# Side-chain swaps in a minibinder against a PIN domain protein

The target is a PIN domain-containing protein from Bacteroidota, possibly a single domain of it, and the binder is a 74-residue minibinder.

Target sequence: MIYLLDTHILIWSLMYSSKLSDNCLEILKNKKNTIFVSAISFWEISLKHSLNKLEILGLMPDVFPELAIKAGYELLPLLPNEVANYHHLKATWHKDPFDRMLIWQAIQKNITLITKDENINKYQSAGLKVVW

Starting design: MTEAERRARDVNREMRLAEREVDRLLKAGDAWKARFHVYVQEARIKRMAGGDPELLAKLAPLADRLLRLVRAAE

Co-folded model of the target and the binder:
């Protein structure tokens, strides 16, 4: 099975795994699963760090792609046509641009998003698949 | 104490703490969490070492040994 992490799940999986549900842990521990981390999540971490809105154990944002690879996650690039097509995501239930772009990327690639966020669950009507 | 001596003390302490936590996690049967702990602590301690080659020479073998223990428990 193929999954995409939201940014919080990425961070929790690396450093605060007790915050993950048993189902999420089972998914992440199953070596048959492919776990993607989007370029959007690294951008979110880097931006929030520069704004002093995110601090993670004194780590620089620069190390997170390598940590993700070492954890066995695969990196998902953000393609120009995916970004350009974003305006087709008409649902406006929440406005976090990082979350909305992750949702759109998951829908376009037909990948299940791992997220705890109840507001993201509303996007299932737009074709999003979610688990927690 | 000098900045270099403080850095070495702090790096050595964090290396010991990382080793202790990995042991605790392996005894609890959580090799998956232990693996991530090794990678995260290696990144943190490497930054604390500030490019000091003697400290980096200590860190690399520790990280390798801890990863071998994790793999044996998986």
């Amino acid at each position: 099975m193929i999954y995409l992490l939201d940014t919080h799940i990425l961070i929790w999986s690396l450093m605060y795994s007790s915050k993950l549900s048993d189902n999420c842990l089972e998914i992440l521990k199953n070596k048959k699963n492919t776990i993607f981390v989007s370029a959007i999540s690294f951008w979110e971490i880097s931006l929030k760090h520069s704004l002093n809105k995110l601090e993670i154990l004194g780590l620089m944002p620069d190390v997170f792609p390598e940590l993700a690879i070492k954890a066995g996650y695969e990196l998902l690039p953000l393609l120009p046509n995916e970004v350009a097509n974003y305006h087709h995501l008409k649902a406006t239930w929440h406005k976090d641009p990082f979350d909305r772009m992750l949702i759109w990327q998951a829908i376009q690639k037909n990948i299940t998003l791992i997220t705890k966020d109840e507001n993201i669950n509303k996007y299932q009507s737009a074709g999003l698949k979610v688990v927690w | 104490m000098t900045e270099a001596e403080r850095r070495a003390r702090d790096v050595n302490r964090e290396m010991r703490l990382a080793e202790r936590e990995v042991d605790r996690l392996l005894k609890a049967g959580d090799a998956w969490k232990a693996r991530f702990h090794v990678y995260v602590q290696e990144a943190r301690i490497k930054r604390m070492a500030g490019g000091d080659p003697e400290l980096l020479a200590k860190l690399a073998p520790l990280a390798d040994r801890l990863l071998r223990l994790v793999r044996a428990a998986e």

Every structure here is computed, and every binding outcome is inferred from those models rather than measured.

The starting design meets the target mainly through its second helix. Binder W32 rests against target L25, L28 and K29, and binder F36 against target S13, L14, A71 and Y73. Binder V40 touches target L14 and M15, while binder Y39 lies along target K70. Salt bridges join binder D30, in a loop, to target K29, and binder E42 to target K70. Binder R44 and R47 reach a target loop, hydrogen bonding to the backbone of L57 and G58 respectively.

Swaps are always in the binder. Each variant is made from, and compared with, the parent, meaning the best design so far.

1. W32Y with K33S makes predicted binding far weaker. In the parent, W32 lies against target L25, L28 and K29, while K33 only grazes target S17. The variant cannot be placed reliably, so its contacts are unknown. Losing the broad tryptophan ring is a plausible cause, though the two swaps are not separated.

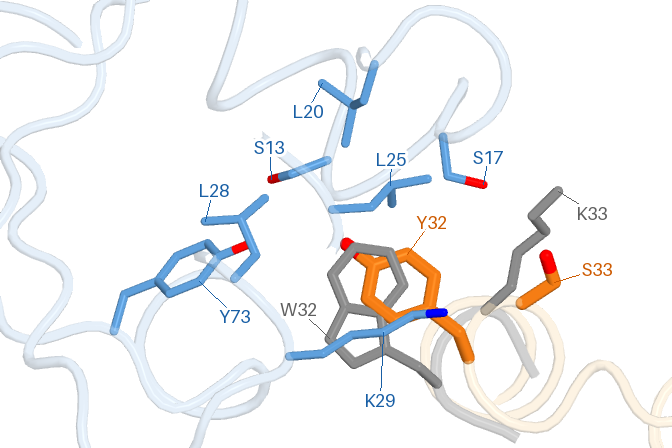
W32Y and K33S, with old side chains in gray, new ones in orange, and target residues including S17, L25, L28 and K29 in blue. Each close-up shows one of several predicted models, with close polar atoms joined by dashes; the discussion ignores those that don't recur across predictions.

2. With W32M and F36V, predicted affinity is much lower. The rings that met target L28 and K29, and L14 and Y73, give way to smaller nonpolar side chains, and no dependable binding mode emerges. Hydrophobic character alone seems insufficient for this pair of positions.

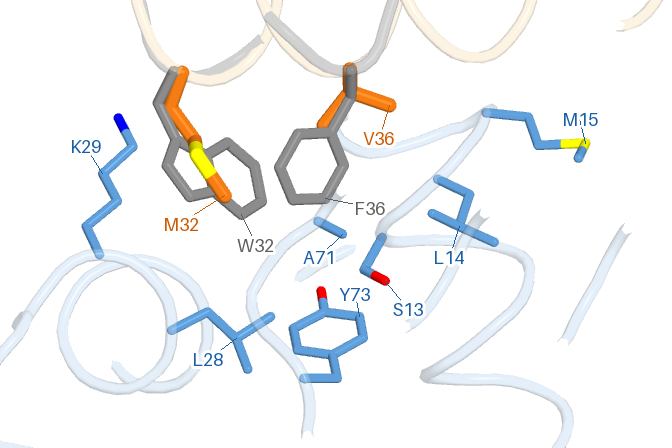
W32M and F36V overlaid on the parent's pose, with target L14, L28, K29 and Y73.

3. W32D plus R44I is predicted to be severely damaging. Aspartate brings a charge to where tryptophan covered target leucines, and isoleucine's side chain cannot replace arginine's hydrogen bond to target L57. Either change could explain why the binder's placement becomes uncertain.

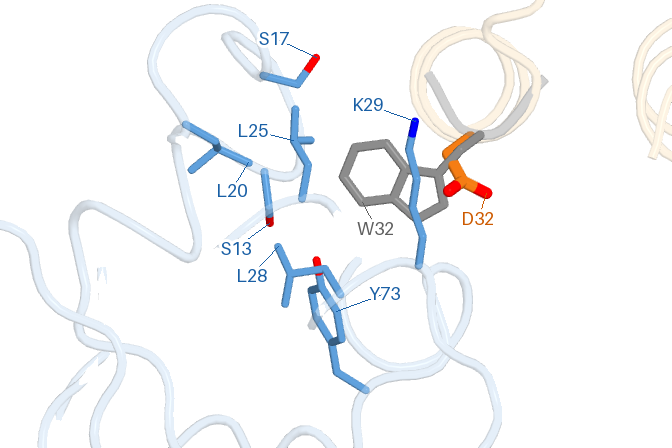
W32D overlaid on the parent's pose, with target L25, L28 and K29.

4. F36M and A43L leave predicted affinity about the same, and the parent stays. M36 keeps target L14 and A71 but loses S13 and Y73, while L43 presses against target V63 and L67, where alanine made little contact. Binder W32 gains target S13, but V40 loses target L14 and R44 loses its bond to target L57. The gains and losses may cancel.

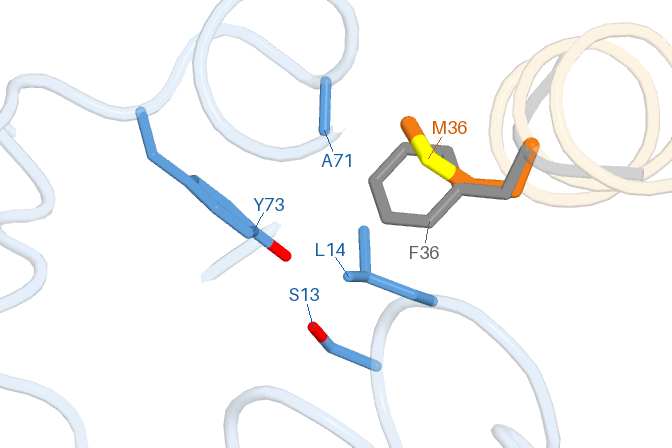
F36M beside target S13, L14, A71 and Y73.

5. Combining F36Y and R44W is expected to hurt badly. Tyrosine adds a hydroxyl to the ring that sat by target A71 and Y73, and tryptophan puts rigid bulk where arginine bonded to target L57. The modelled complex is too uncertain to show which matters more.

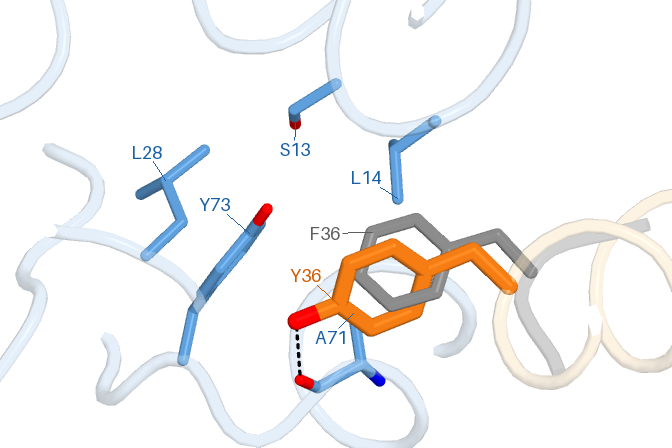
F36Y among target S13, L14, L28, A71 and Y73.

6. R44E and R47M give far weaker predicted binding. Both arginines hydrogen bond to the target loop, at L57 and G58, and neither new side chain can donate such a bond. The variant has no trustworthy placement, perhaps because this end of the helix loses its hold on the loop.

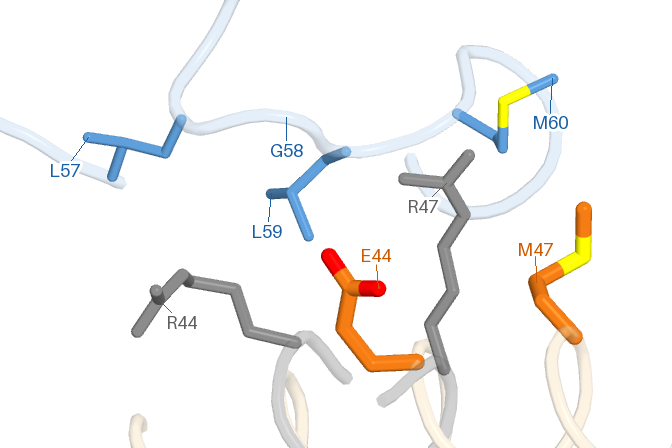
R44E and R47M next to target L57, G58, L59 and M60.

7. For D30Y with R44N, predicted affinity falls steeply. Tyrosine cannot form the salt bridge to target K29. Asparagine can donate hydrogen bonds but may be too short to reach target L57. The model offers no reliable contacts to check this against.

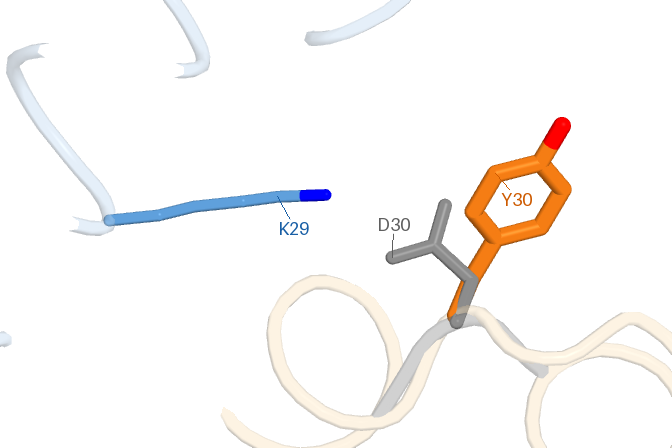
D30Y overlaid on the parent's pose, with target K29.

8. W32R paired with K33S is predicted to be highly damaging. Arginine is long, but it is a charged, flexible substitute for the ring against target L25 and L28, and the binder finds no convincing position. As in variant 1, a cost from K33S cannot be excluded.

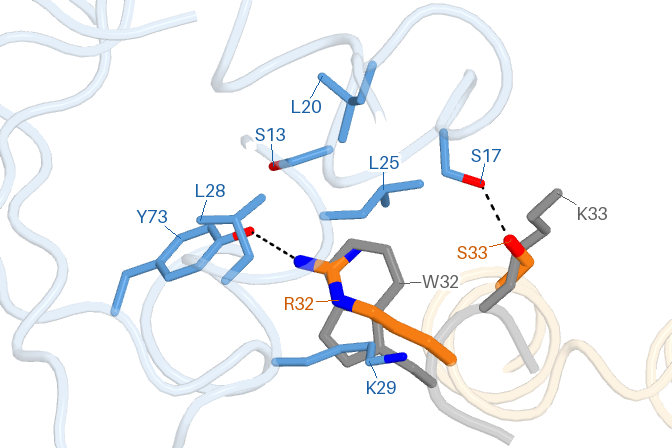
W32R and K33S near target S17, L25, L28 and K29.

9. Y39Q and R44V lower predicted affinity sharply. Glutamine removes the ring lying along target K70, and valine lacks both the reach and the donor groups that arginine offers target L57. Both losses may count, but the variant's geometry is unresolved.

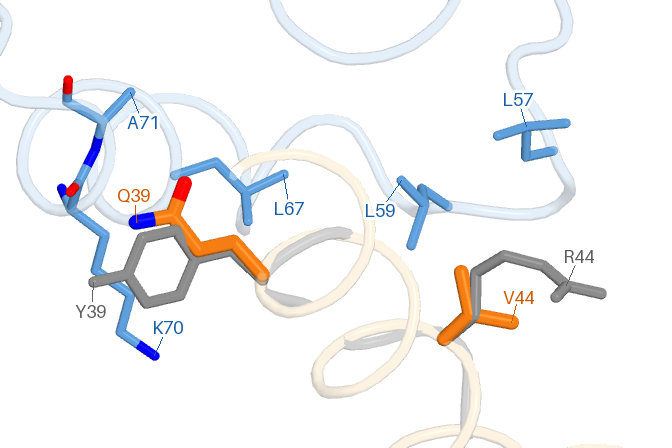
R44V and Y39Q overlaid on the parent's pose, with target L57, L59 and K70.

10. W32F together with Y39R is expected to hurt greatly. Phenylalanine offers target L25 and L28 less surface than tryptophan, and arginine would bring a positive charge near target K70. These remain inferences, since the complex is not modelled with confidence.

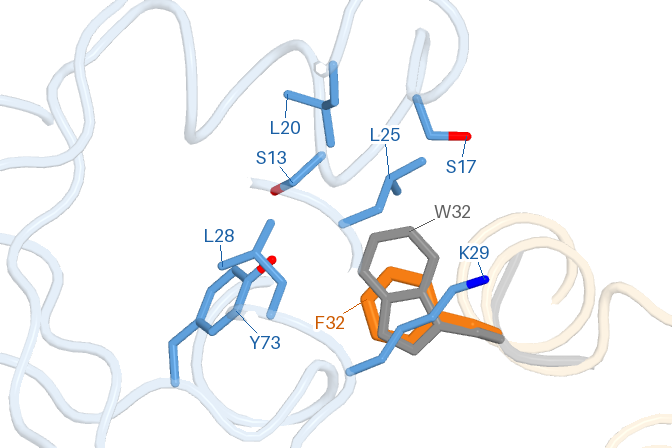
W32F overlaid on the parent's pose, with target L25, L28 and K29.

11. F36R with P61A makes predicted binding far stronger, and this variant becomes the parent. Where phenylalanine only made packing contacts, R36 hydrogen bonds to the backbone of target S13 and A71, although R44 loses its bond to target L57. Binder position 61, in the third helix, has no lasting target contact before or after. The new bonds are a likely source of the gain, but replacing proline may also steady the helix, so neither swap earns sole credit.

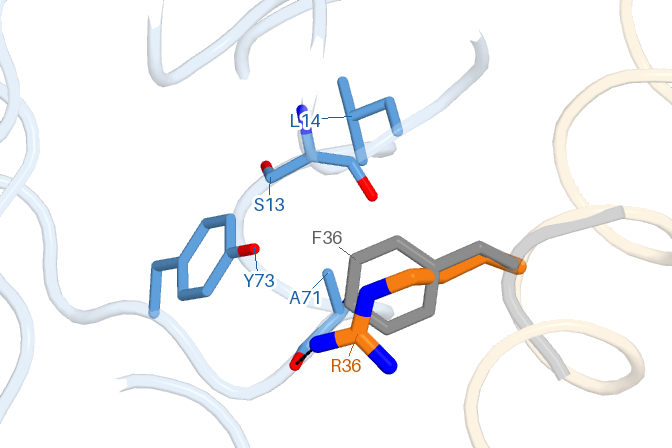
F36R beside target S13, L14, A71 and Y73.

12. With L25I and A63V, predicted affinity is higher, and both swaps are carried forward. These binder positions lie in the first and third helices, and neither consistently touches the target in either design. Their contacts do not explain the gain; a change in the binder's own packing is one possibility.

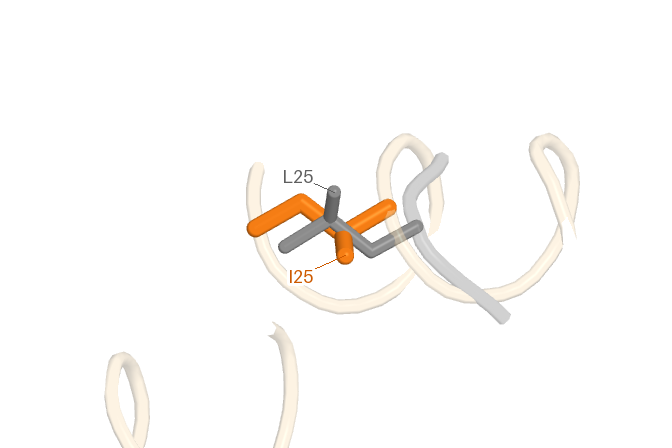
Binder swap L25I, with no target residue near enough to be drawn.

13. D30Y and W32I weaken predicted binding drastically. The parent has a salt bridge from D30 to target K29, and its W32 spans target S13, L25, L28 and K29. The variant cannot be positioned with any assurance, plausibly because the charge is gone and isoleucine covers less of that surface.

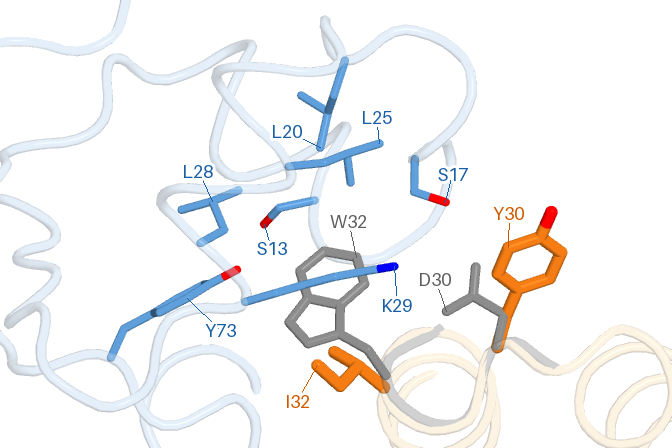
W32I and D30Y overlaid on the parent's pose, with target S13, L25, L28 and K29.

14. K33N plus V40F is expected to hurt. N33 forms a hydrogen bond to target S17, which lysine only brushed. F40 keeps target M15 and reaches L57 and L59, but gives up target L14, as does binder R36. The larger ring may disturb the fit around L14 by more than the new contacts repay.

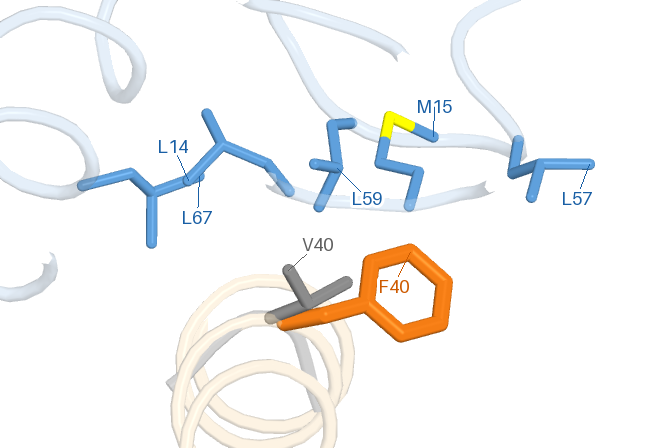
V40F among target L14, M15, L57, L59 and L67.

15. For V40W with R44L, predicted affinity is lower. W40 retains target L14 and M15 and adds L57, L59, F64 and L67. L44 rests against target G58 and L59 but lacks arginine's bond to the L57 backbone. The lost bond, the added bulk or both may outweigh the wider contact.

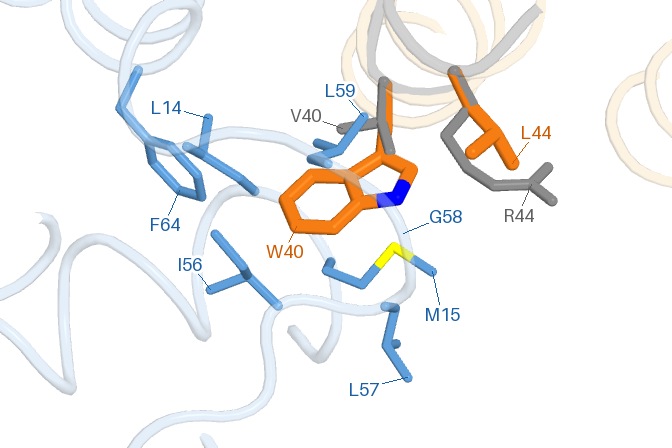
V40W and R44L with target L14, M15, L57, G58, L59 and F64.

16. D30T and E42Q give much weaker predicted binding. T30 makes no lasting contact where aspartate paired with target K29, and Q42 trades the salt bridge to target K70 for a hydrogen bond. Since both swaps remove a negative charge with little change in size, charge pairing appears important at one or both sites.

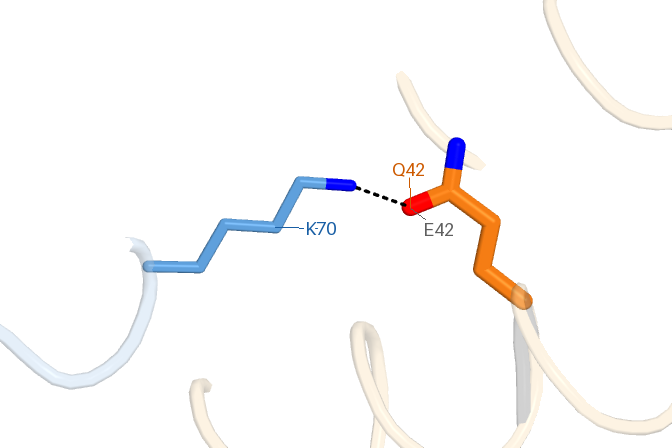
E42Q beside target K70.

The best design overall is variant 12, which carries L25I, F36R, P61A and A63V. Its predicted binding is far stronger than the starting design's, and its interface is modelled with confidence.

Final design: MTEAERRARDVNREMRLAEREVDRILKAGDAWKARRHVYVQEARIKRMAGGDPELLAKLAALVDRLLRLVRAAE

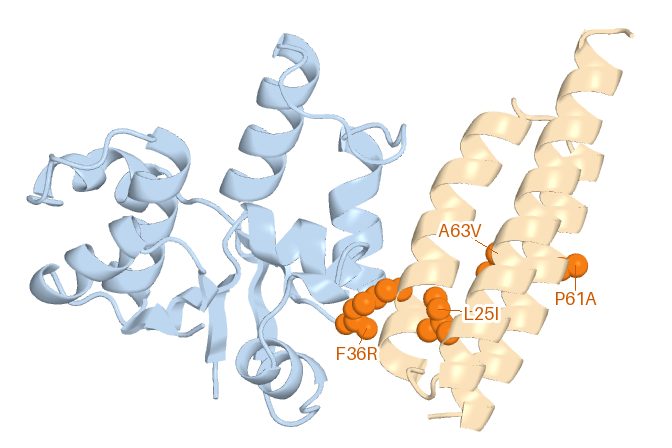
The whole final complex, with the target in pale blue, the binder in pale orange and side chains that differ from the start as orange spheres.

Against this target, the predictions favor a helix that combines nonpolar packing with hydrogen bonds to the target's backbone. Arginines supply those bonds: binder R36 to target S13 and A71, R47 to target G58, and R44 to target L57, a bond present again in the final model. R36 also lies against target L14 and A71, so it offers packing as well.

The favored nonpolar side chains are a broad tryptophan at binder position 32 over target L25 and L28, a tyrosine at 39 along target K70, and a compact valine at 40 against target L14 and M15. Acidic residues at binder positions 30 and 42 match target K29 and K70.

The predictions argue against replacing W32 or R44, putting a bulky aromatic at 40, or neutralizing both acids. Every variant doing so fares worse, though swaps always come in pairs, which leaves each position's share uncertain. Extra contacts do not guarantee higher predicted affinity, while swaps away from the interface can raise it.